# Antibody variants against a bacterial DUF2442 domain-containing protein

The antibody Fv covers an acidic stretch of this DUF2442 domain-containing protein, around E57, D58 and D60, and continues along the L61 to D64 strand toward aromatic W30 and Y31. The heavy chain mostly faces the acidic side, and light-chain CDR-L1 faces the strand and aromatics.

Target sequence: MIQGKSVEINENYLQIEVMDGRIISIPLSWYTPLVLASSEQREQFRFIARNTMIEWEDLDLHLDIEEMFRVNLEQAA

Starting design: VH: QVQLVQSGAEVKKPGASVKVSCKASGYTFTDYSIHWVRQAPGQGLEWMGRIVIKYNVIKYAPRLQDRVTMTRDTSTSTVYMELSSLRSEDTAVYYCARQEDTSMDYWGQGTTVTVSS VL: DVVMTQSPLSLPVTLGQPASISCKSSQSLDRLGIAKNLNWFQQRPGQSPRRLIYWISTRASGVPDRFSGSGSGTDFTLKISRVEAEDVGVYYCMQNLYSPRTFGQGTRLEIK

Computed backbone of the complex, before any changes:
């Protein structure tokens, strides 16, 4: 179980720190709702499902942290 | 224990409005979104919309957005759904449901709204 | 809107026998990193819907282990390994990846 600790968003990336100290960066362009969102909307998130998912409820966006690690690893190979 | 208790049955004429209440208890009201879903007699389920209680942000089903209004009162832990310009095809049971884990985990008992001339 | 199509719409089953319900979406529900967005609800006669399965295969609290969900992409299945009398009712799938949320038409399970 991979649990989120913090989220940061910049112009190009969604960055997620997990409890075991790893950080994953995902291109922000993968998630159009985040690209189009205001800074305020981007900050209106929470961890759910025992911190295994990130919810932007206003944006109807729910990300599974373990799936994001799996996808990133597959692309690197 | 989580409960969603809805207001009683309504009988309305075409063109009127109805306002259904849903009172939540057993949890921190502002931490969860509330959905509204209706079911016409003998028919399936239709999603009407949801309200994010914490931010008072609402998304309506496009088919209903011109006639439905959702509000909340955090002091009474109550959500309201108002449907205007009622038609006979709006006859249905109206449910409120709490969002948990991206899904609807607890449902109200339902409110029957009958629209007839 | 994403259309959710269930089959069969009517499912008569002998007590103790297995049952299987199909749910197909008009668009793939697979998205990179996005949570699994397929849910199953049970509605017993005269009752409100009850969450049965969420995230394709996770049983809700209090749901017996004879219920299981599976699938990916556009094809999803709810299975009941051994039907009991209390399982009579209508079963709905729902997707919540795309707005608006949409339900299947329902599958009426009856004891024959």
């Amino acid at each position: 179980m991979i649990q989120g600790k913090s989220v940061e968003i910049n112009e190009n990336y969604l960055q997620i720190e997990v409890m075991d100290g790893r950080i994953i960066s995902i291109p922000l362009s993968w998630y159009t709702p985040l690209v189009l969102a205001s800074s305020e909307q981007r900050e209106q998130f929470r961890f759910i499902a025992r911190n295994t998912m990130i919810e932007w409820e206003d944006l109807d966006l729910h990300l599974d942290i373990e799936e994001m690690f799996r996808v990133n690893l597959e692309q690197a190979a | 224990q989580v409960q969603l208790v809805q207001s009683g049955a309504e009988v309305k004429k075409p063109g009127a409005s109805v306002k259904v209440s849903c009172k939540a208890s057993g949890y921190t009201f502002t931490d969860y979104s509330i959905h509204w879903v209706r079911q016409a007699p003998g028919q399936g389920l239709e999603w009407m919309g949801r309200i994010v209680i914490k931010y008072n942000v609402i998304k309506y089903a496009p088919r209903l957005q011109d006639r439905v209004t959702m509000t909340r009162d955090t002091s009474t832990s109550t959500v309201y759904m108002e449907l205007s310009s009622l038609r006979s095809e709006d006859t249905a049971v109206y449910y409120c449901a709490r969002q948990e884990d991206t899904s609807m985990d607890y449902w109200g008992q339902g409110t029957t709204v009958t629209v007839s001339s | 809107d994403v259309v959710m199509t269930q089959s069969p719409l009517s499912l008569p089953v002998t007590l103790g026998q297995p049952a299987s319900i199909s749910c197909k979406s008009s668009q793939s529900l697979d998205r990179l990193g996005i949570a699994k967005n397929l849910n199953w609800f049970q509605q017993r006669p005269g009752q409100s819907p009850r969450r049965l399965i969420y995230w394709i295969s996770t049983r809700a609290s209090g749901v017996p282990d004879r219920f299981s969900g599976s699938g990916s992409g556009t094809d999803f299945t709810l299975k009941i390994s051994r039907v009991e009398a209390e399982d009579v009712g209508v079963y709905y799938c729902m997707q919540n990846l795309y707005s608006p949320r949409t339900f299947g038409q329902g599958t009426r399970l009856e004891i024959k």

All structures and binding outcomes here are computed predictions rather than measurements. Numbering is sequential along each chain. Each trial modifies the reference, meaning the best design so far, and only improvements carry forward.

## Trial 1: light-chain L to P at position 32

Light-chain L32, in CDR-L1, rests against target W30 and V71, and its backbone hydrogen-bonds to Y31. With proline, the variant is predicted to far outperform the reference, and takes its place. Proline keeps the W30 and Y31 contacts, light-chain I34 shifts from target L61 to L63, and heavy-chain R50 bonds to target D58's backbone. The ring may favor a suitable loop shape.

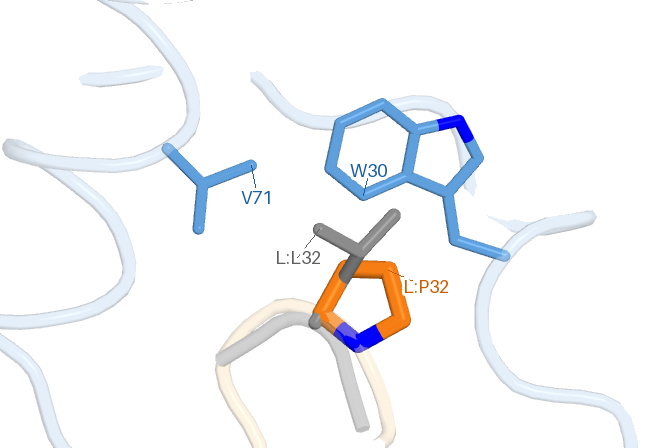
Light-chain L to P at position 32, old side chain gray and new orange, with target W30 and V71 in blue. Dashes in these pictures mark polar contacts in a single prediction; a bond that most other predictions lack is treated as absent in the text.

## Trial 2: heavy-chain Y to N at position 55, light-chain G to R at position 33

Heavy-chain Y55, in CDR-H2, touches target Q44, while light-chain G33 shares a backbone hydrogen bond with target D64. With both replacements, the predicted hold loosens greatly. Asparagine bonds to target D58 and arginine reaches W30, Y31, E67 and M68, but light-chain P32 leaves W30 and heavy-chain R50 loses its bonds to the target backbone. Those losses may matter, though neither replacement is isolated.

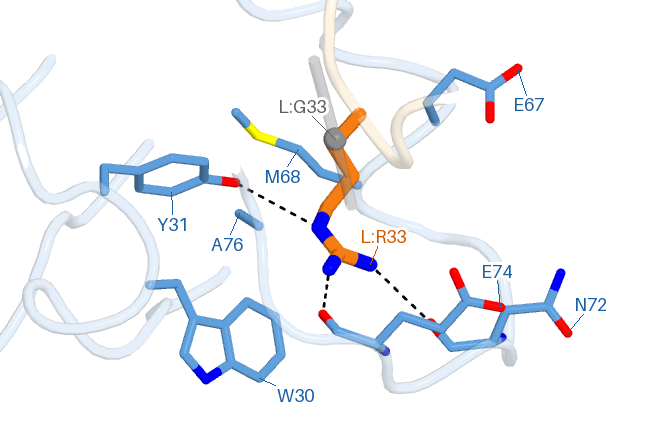
Light-chain G to R at position 33, near target W30, Y31, E67 and M68.

## Trial 3: heavy-chain Y to F at position 32, light-chain R to Y at position 101

Heavy-chain Y32 grazes target R46 and E57, and light-chain R101, in CDR-L3, forms a salt bridge with target D60. Under these replacements, predicted binding is far worse. Phenylalanine stays peripheral, while tyrosine only brushes D60. The lost charge pair is the likelier cause, although the two changes cannot be separated.

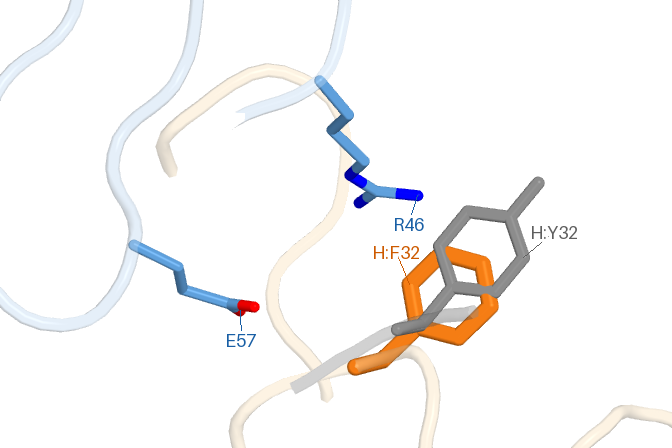
Heavy-chain Y to F at position 32, beside target R46 and E57.

## Trial 4: heavy-chain Y to T at position 55

Heavy-chain Y55 leans on target Q44. With threonine, the variant is expected to outperform the reference, and succeeds it. Threonine both touches and hydrogen-bonds to target D58. That close fit probably outweighs losses elsewhere, including the salt bridge from heavy-chain K59 to target D60.

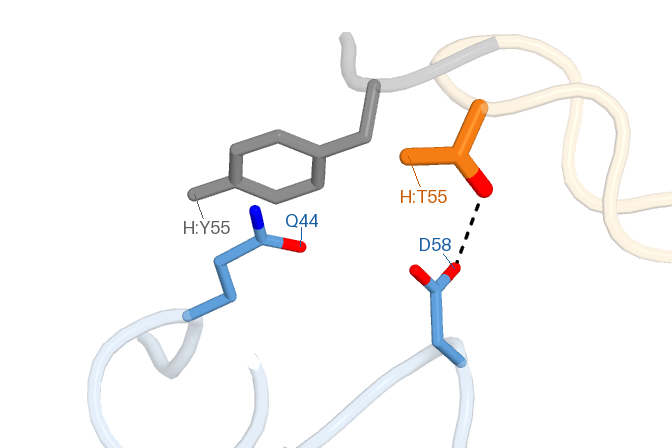
Heavy-chain Y to T at position 55, with target Q44 and D58.

## Trial 5: heavy-chain V to Y at position 52

Heavy-chain V52, in CDR-H2, sits against target E57. With tyrosine, the modelled hold loosens. The ring also reaches target D58, but E57 loses a backbone hydrogen bond with heavy-chain S33 while gaining a bond from heavy-chain Q99. The bulk may disturb this polar network.

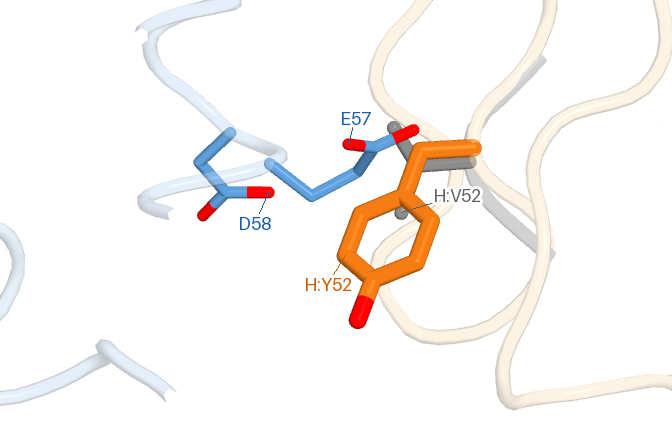
Heavy-chain V to Y at position 52, with target E57 and D58.

## Trial 6: light-chain D to Y at position 30

Light-chain D30 has no consistent target contact. Under this replacement, predicted binding is essentially unaffected. Tyrosine meets Q75, near the target's C-terminus, where a contact may be too peripheral to matter.

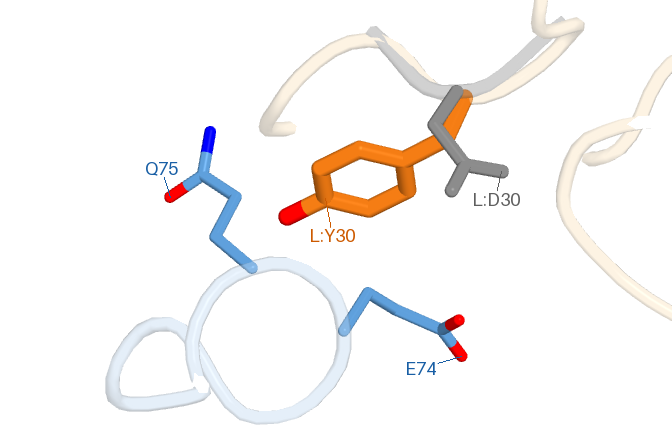
Light-chain D to Y at position 30, near target E74 and Q75.

## Trial 7: light-chain P to F at position 32

In the current reference, light-chain P32 touches target W30 and A76 and bonds through its backbone to Y31. With phenylalanine, the variant is predicted to roughly match the reference. The ring covers target I26, W30 and M68, and the Y31 bond survives. Hydrophobic burial may compensate for proline's lost rigidity.

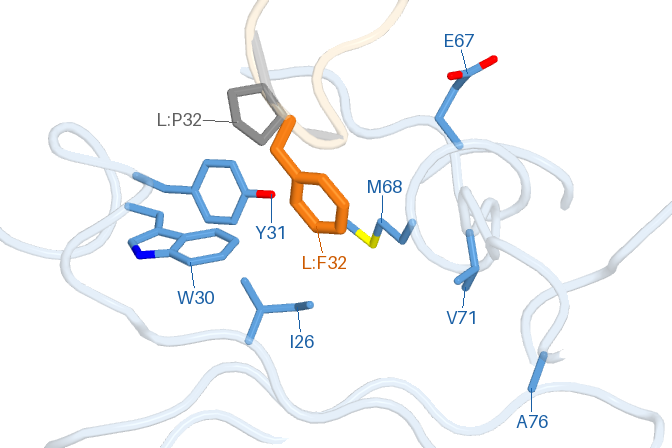
Light-chain P to F at position 32, near target I26, W30, Y31 and M68.

## Trial 8: heavy-chain R to K at position 50

Heavy-chain R50 hydrogen-bonds to target E57's backbone and lies against D60. With lysine, the computed hold is about unchanged. Lysine keeps that bond and forms a salt bridge with D60, suggesting that either cation suits this acidic patch.

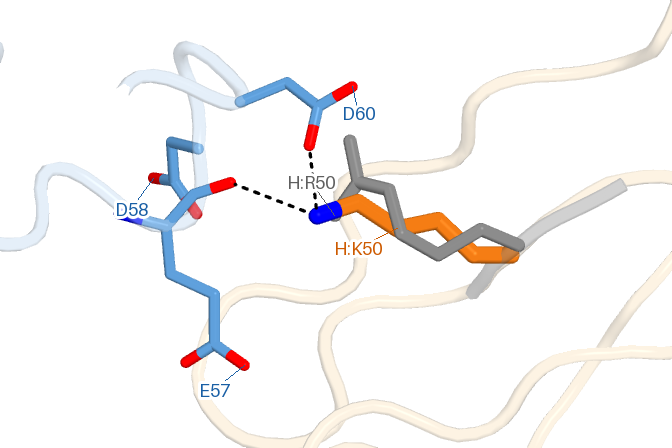
Heavy-chain R to K at position 50, with target E57, D58 and D60.

## Trial 9: light-chain P to V at position 32 and A to S at position 35

Light-chain P32 contacts target W30, Y31 and A76, while light-chain A35 nestles against target M53 and H62, pairing backbones with H62. Under these replacements, predicted binding is worse. Valine makes the original leucine's contacts, and serine loses alanine's packing and backbone bond. A freer loop, poorer strand pairing or both could be responsible.

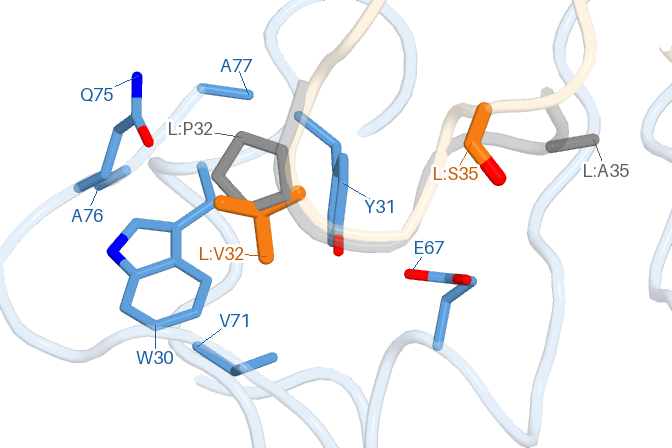
Light-chain P to V at position 32 and A to S at position 35, near target W30, Y31, E67 and V71.

## Trial 10: light-chain G to A at position 33

Light-chain G33 pairs backbones with target D64. If alanine goes in, the reference is expected to be roughly matched. The bond persists and the methyl touches target E67 and M68, so there appears to be room for a side chain.

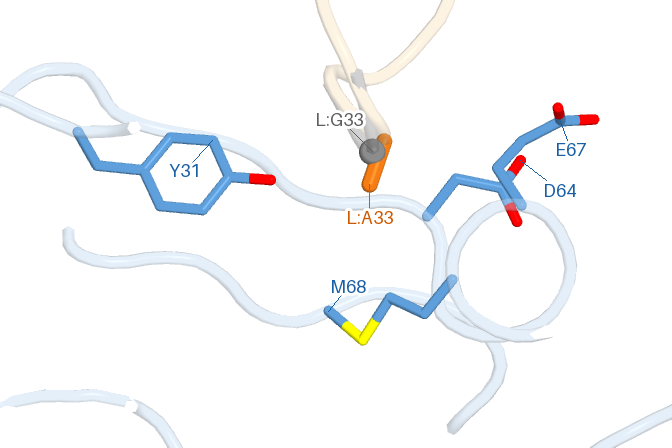
Light-chain G to A at position 33, near target D64, E67 and M68.

## Trial 11: light-chain I to S at position 34

Light-chain I34 lies against target Y31 and L63. With serine, the predicted hold loosens. The small polar residue only skims the target strand and E67, probably surrendering hydrophobic packing without compensation.

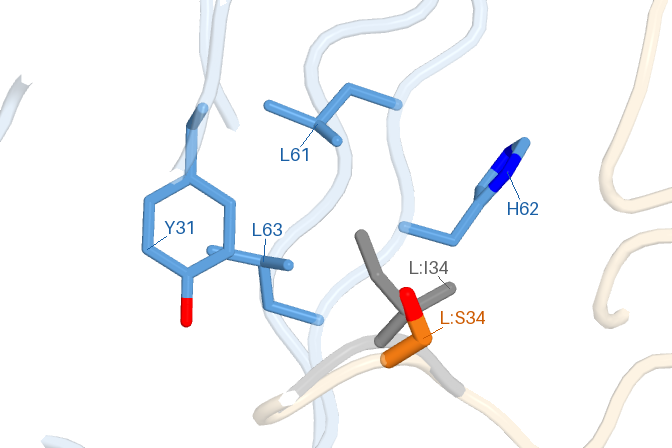
Light-chain I to S at position 34, with target Y31, L61, H62 and L63.

## Trial 12: light-chain I to A at position 34 and A to T at position 35

Light-chain I34 touches target Y31 and L63, and its neighbor A35 engages target M53 and H62. Under both replacements, computed binding is largely unaffected. The old contacts disappear, but both new residues hydrogen-bond to target E67, and heavy-chain K59 regains its salt bridge with target D60. This alternative arrangement may offset the losses.

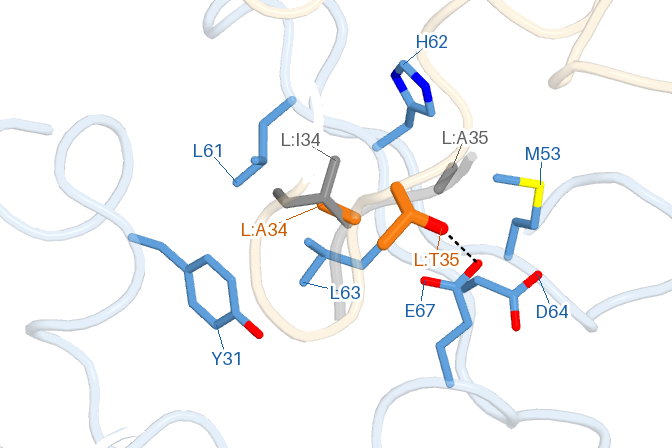
Light-chain I to A at position 34 and A to T at position 35, near target Y31, M53, H62 and E67.

## Trial 13: light-chain A to K at position 35

Light-chain A35 fits against target M53 and H62, with a backbone bond to the latter. If lysine goes in, the reference is predicted to remain the better binder. Lysine trades those contacts for a salt bridge with target E67. It may be too long for alanine's niche, and the charge pair apparently does not repay the loss.

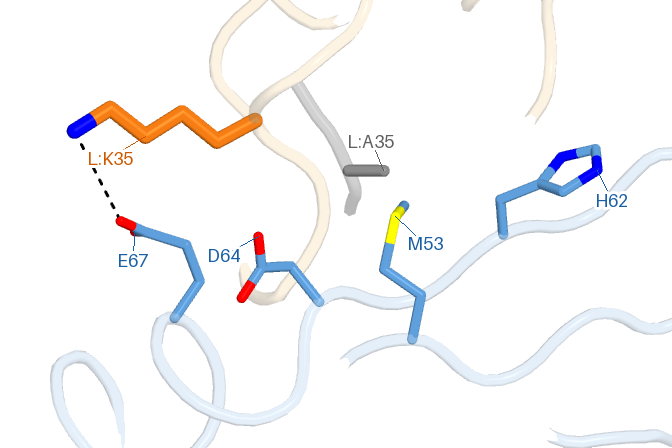
Light-chain A to K at position 35, with target M53, H62, D64 and E67.

## Trial 14: light-chain R to M at position 31

Light-chain R31 only brushes target W30. With methionine, the modelled hold hardly changes. Methionine finds no lasting partner, suggesting that this side chain contributes little here.

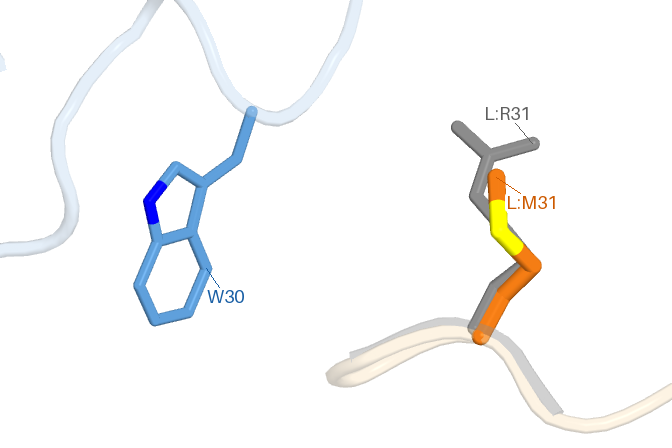
Light-chain R to M at position 31, near target W30.

## Trial 15: heavy-chain D to L at position 101, light-chain G to F at position 33

Heavy-chain D101, in CDR-H3, scarcely reaches target A49, and light-chain G33 bonds to target D64's backbone. Under these replacements, predicted binding is better, and the variant becomes the reference. Leucine takes over the A49 contact from light-chain W55. Phenylalanine retains the D64 bond and spreads across target I26, W30, E67 and M68. Both plausibly bury nonpolar surface, so neither can take sole credit.

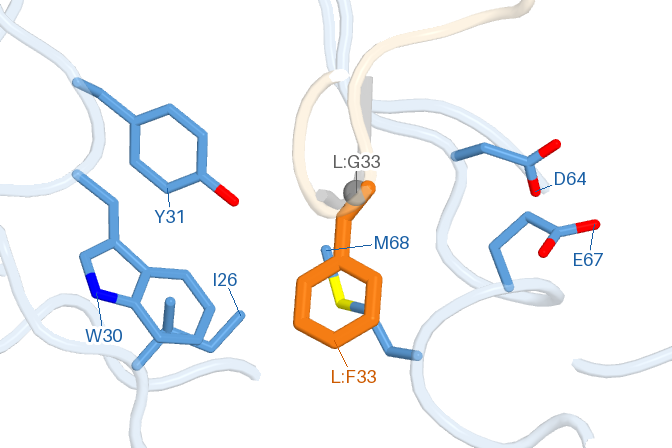
Light-chain G to F at position 33, near target I26, W30, D64, E67 and M68.

## Trial 16: heavy-chain D to T at position 31

Heavy-chain D31, in CDR-H1, hydrogen-bonds through its backbone to target R46. With threonine, the variant is expected to roughly match the reference. The bond remains, presumably because it does not depend on the side chain.

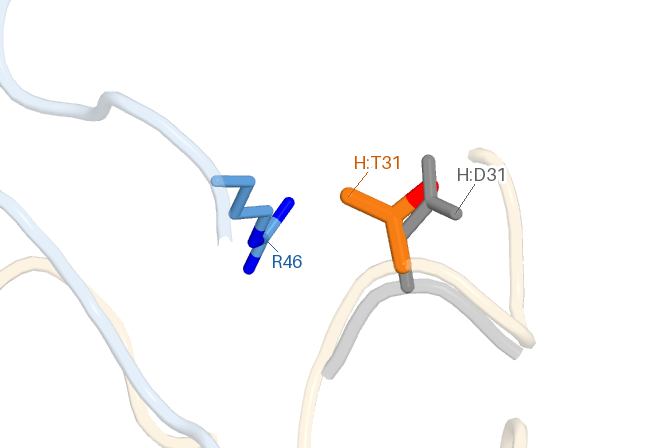
Heavy-chain D to T at position 31, beside target R46.

## The replacements carried forward

The best design combines light-chain L to P at position 32 and G to F at position 33 with heavy-chain Y to T at position 55 and D to L at position 101. It is predicted to bind far better than the start, with a confidently modelled interface.

Final design: VH: QVQLVQSGAEVKKPGASVKVSCKASGYTFTDYSIHWVRQAPGQGLEWMGRIVIKTNVIKYAPRLQDRVTMTRDTSTSTVYMELSSLRSEDTAVYYCARQELTSMDYWGQGTTVTVSS VL: DVVMTQSPLSLPVTLGQPASISCKSSQSLDRPFIAKNLNWFQQRPGQSPRRLIYWISTRASGVPDRFSGSGSGTDFTLKISRVEAEDVGVYYCMQNLYSPRTFGQGTRLEIK

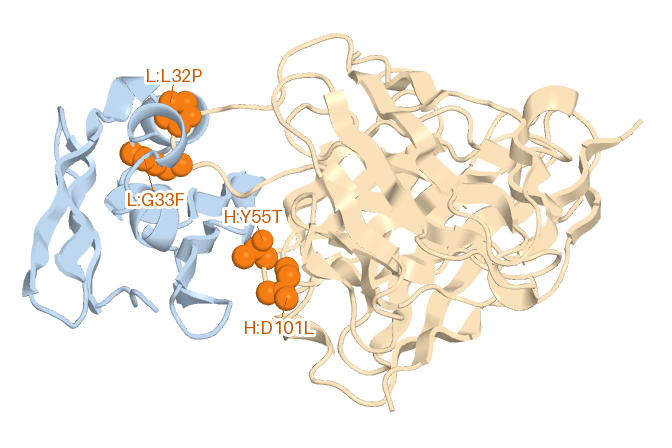
The final complex, target pale blue and binder pale orange, with side chains that differ from the start as orange spheres.

## What this target wants

Around target W30, the predictions favor proline or phenylalanine at light-chain 32. They also favor phenylalanine at light-chain 33, tested together with leucine at heavy-chain 101, which meets target A49. Along the target strand, hydrophobic light-chain I34 and small A35 supply packing and backbone pairing. Serine at 34 or lysine at 35 is disfavored, although alanine and threonine together offer a comparable alternative.

On the acidic side, the predictions favor compact heavy-chain residues: valine over tyrosine at 52, and hydrogen-bonding threonine at 55. Near target D60, they support positive charge, with arginine or lysine at heavy-chain 50 and probably arginine at light-chain 101. Tyrosine at that last position and arginine at light-chain 33 deserve caution, since each belongs to a pair of replacements with far worse predicted binding.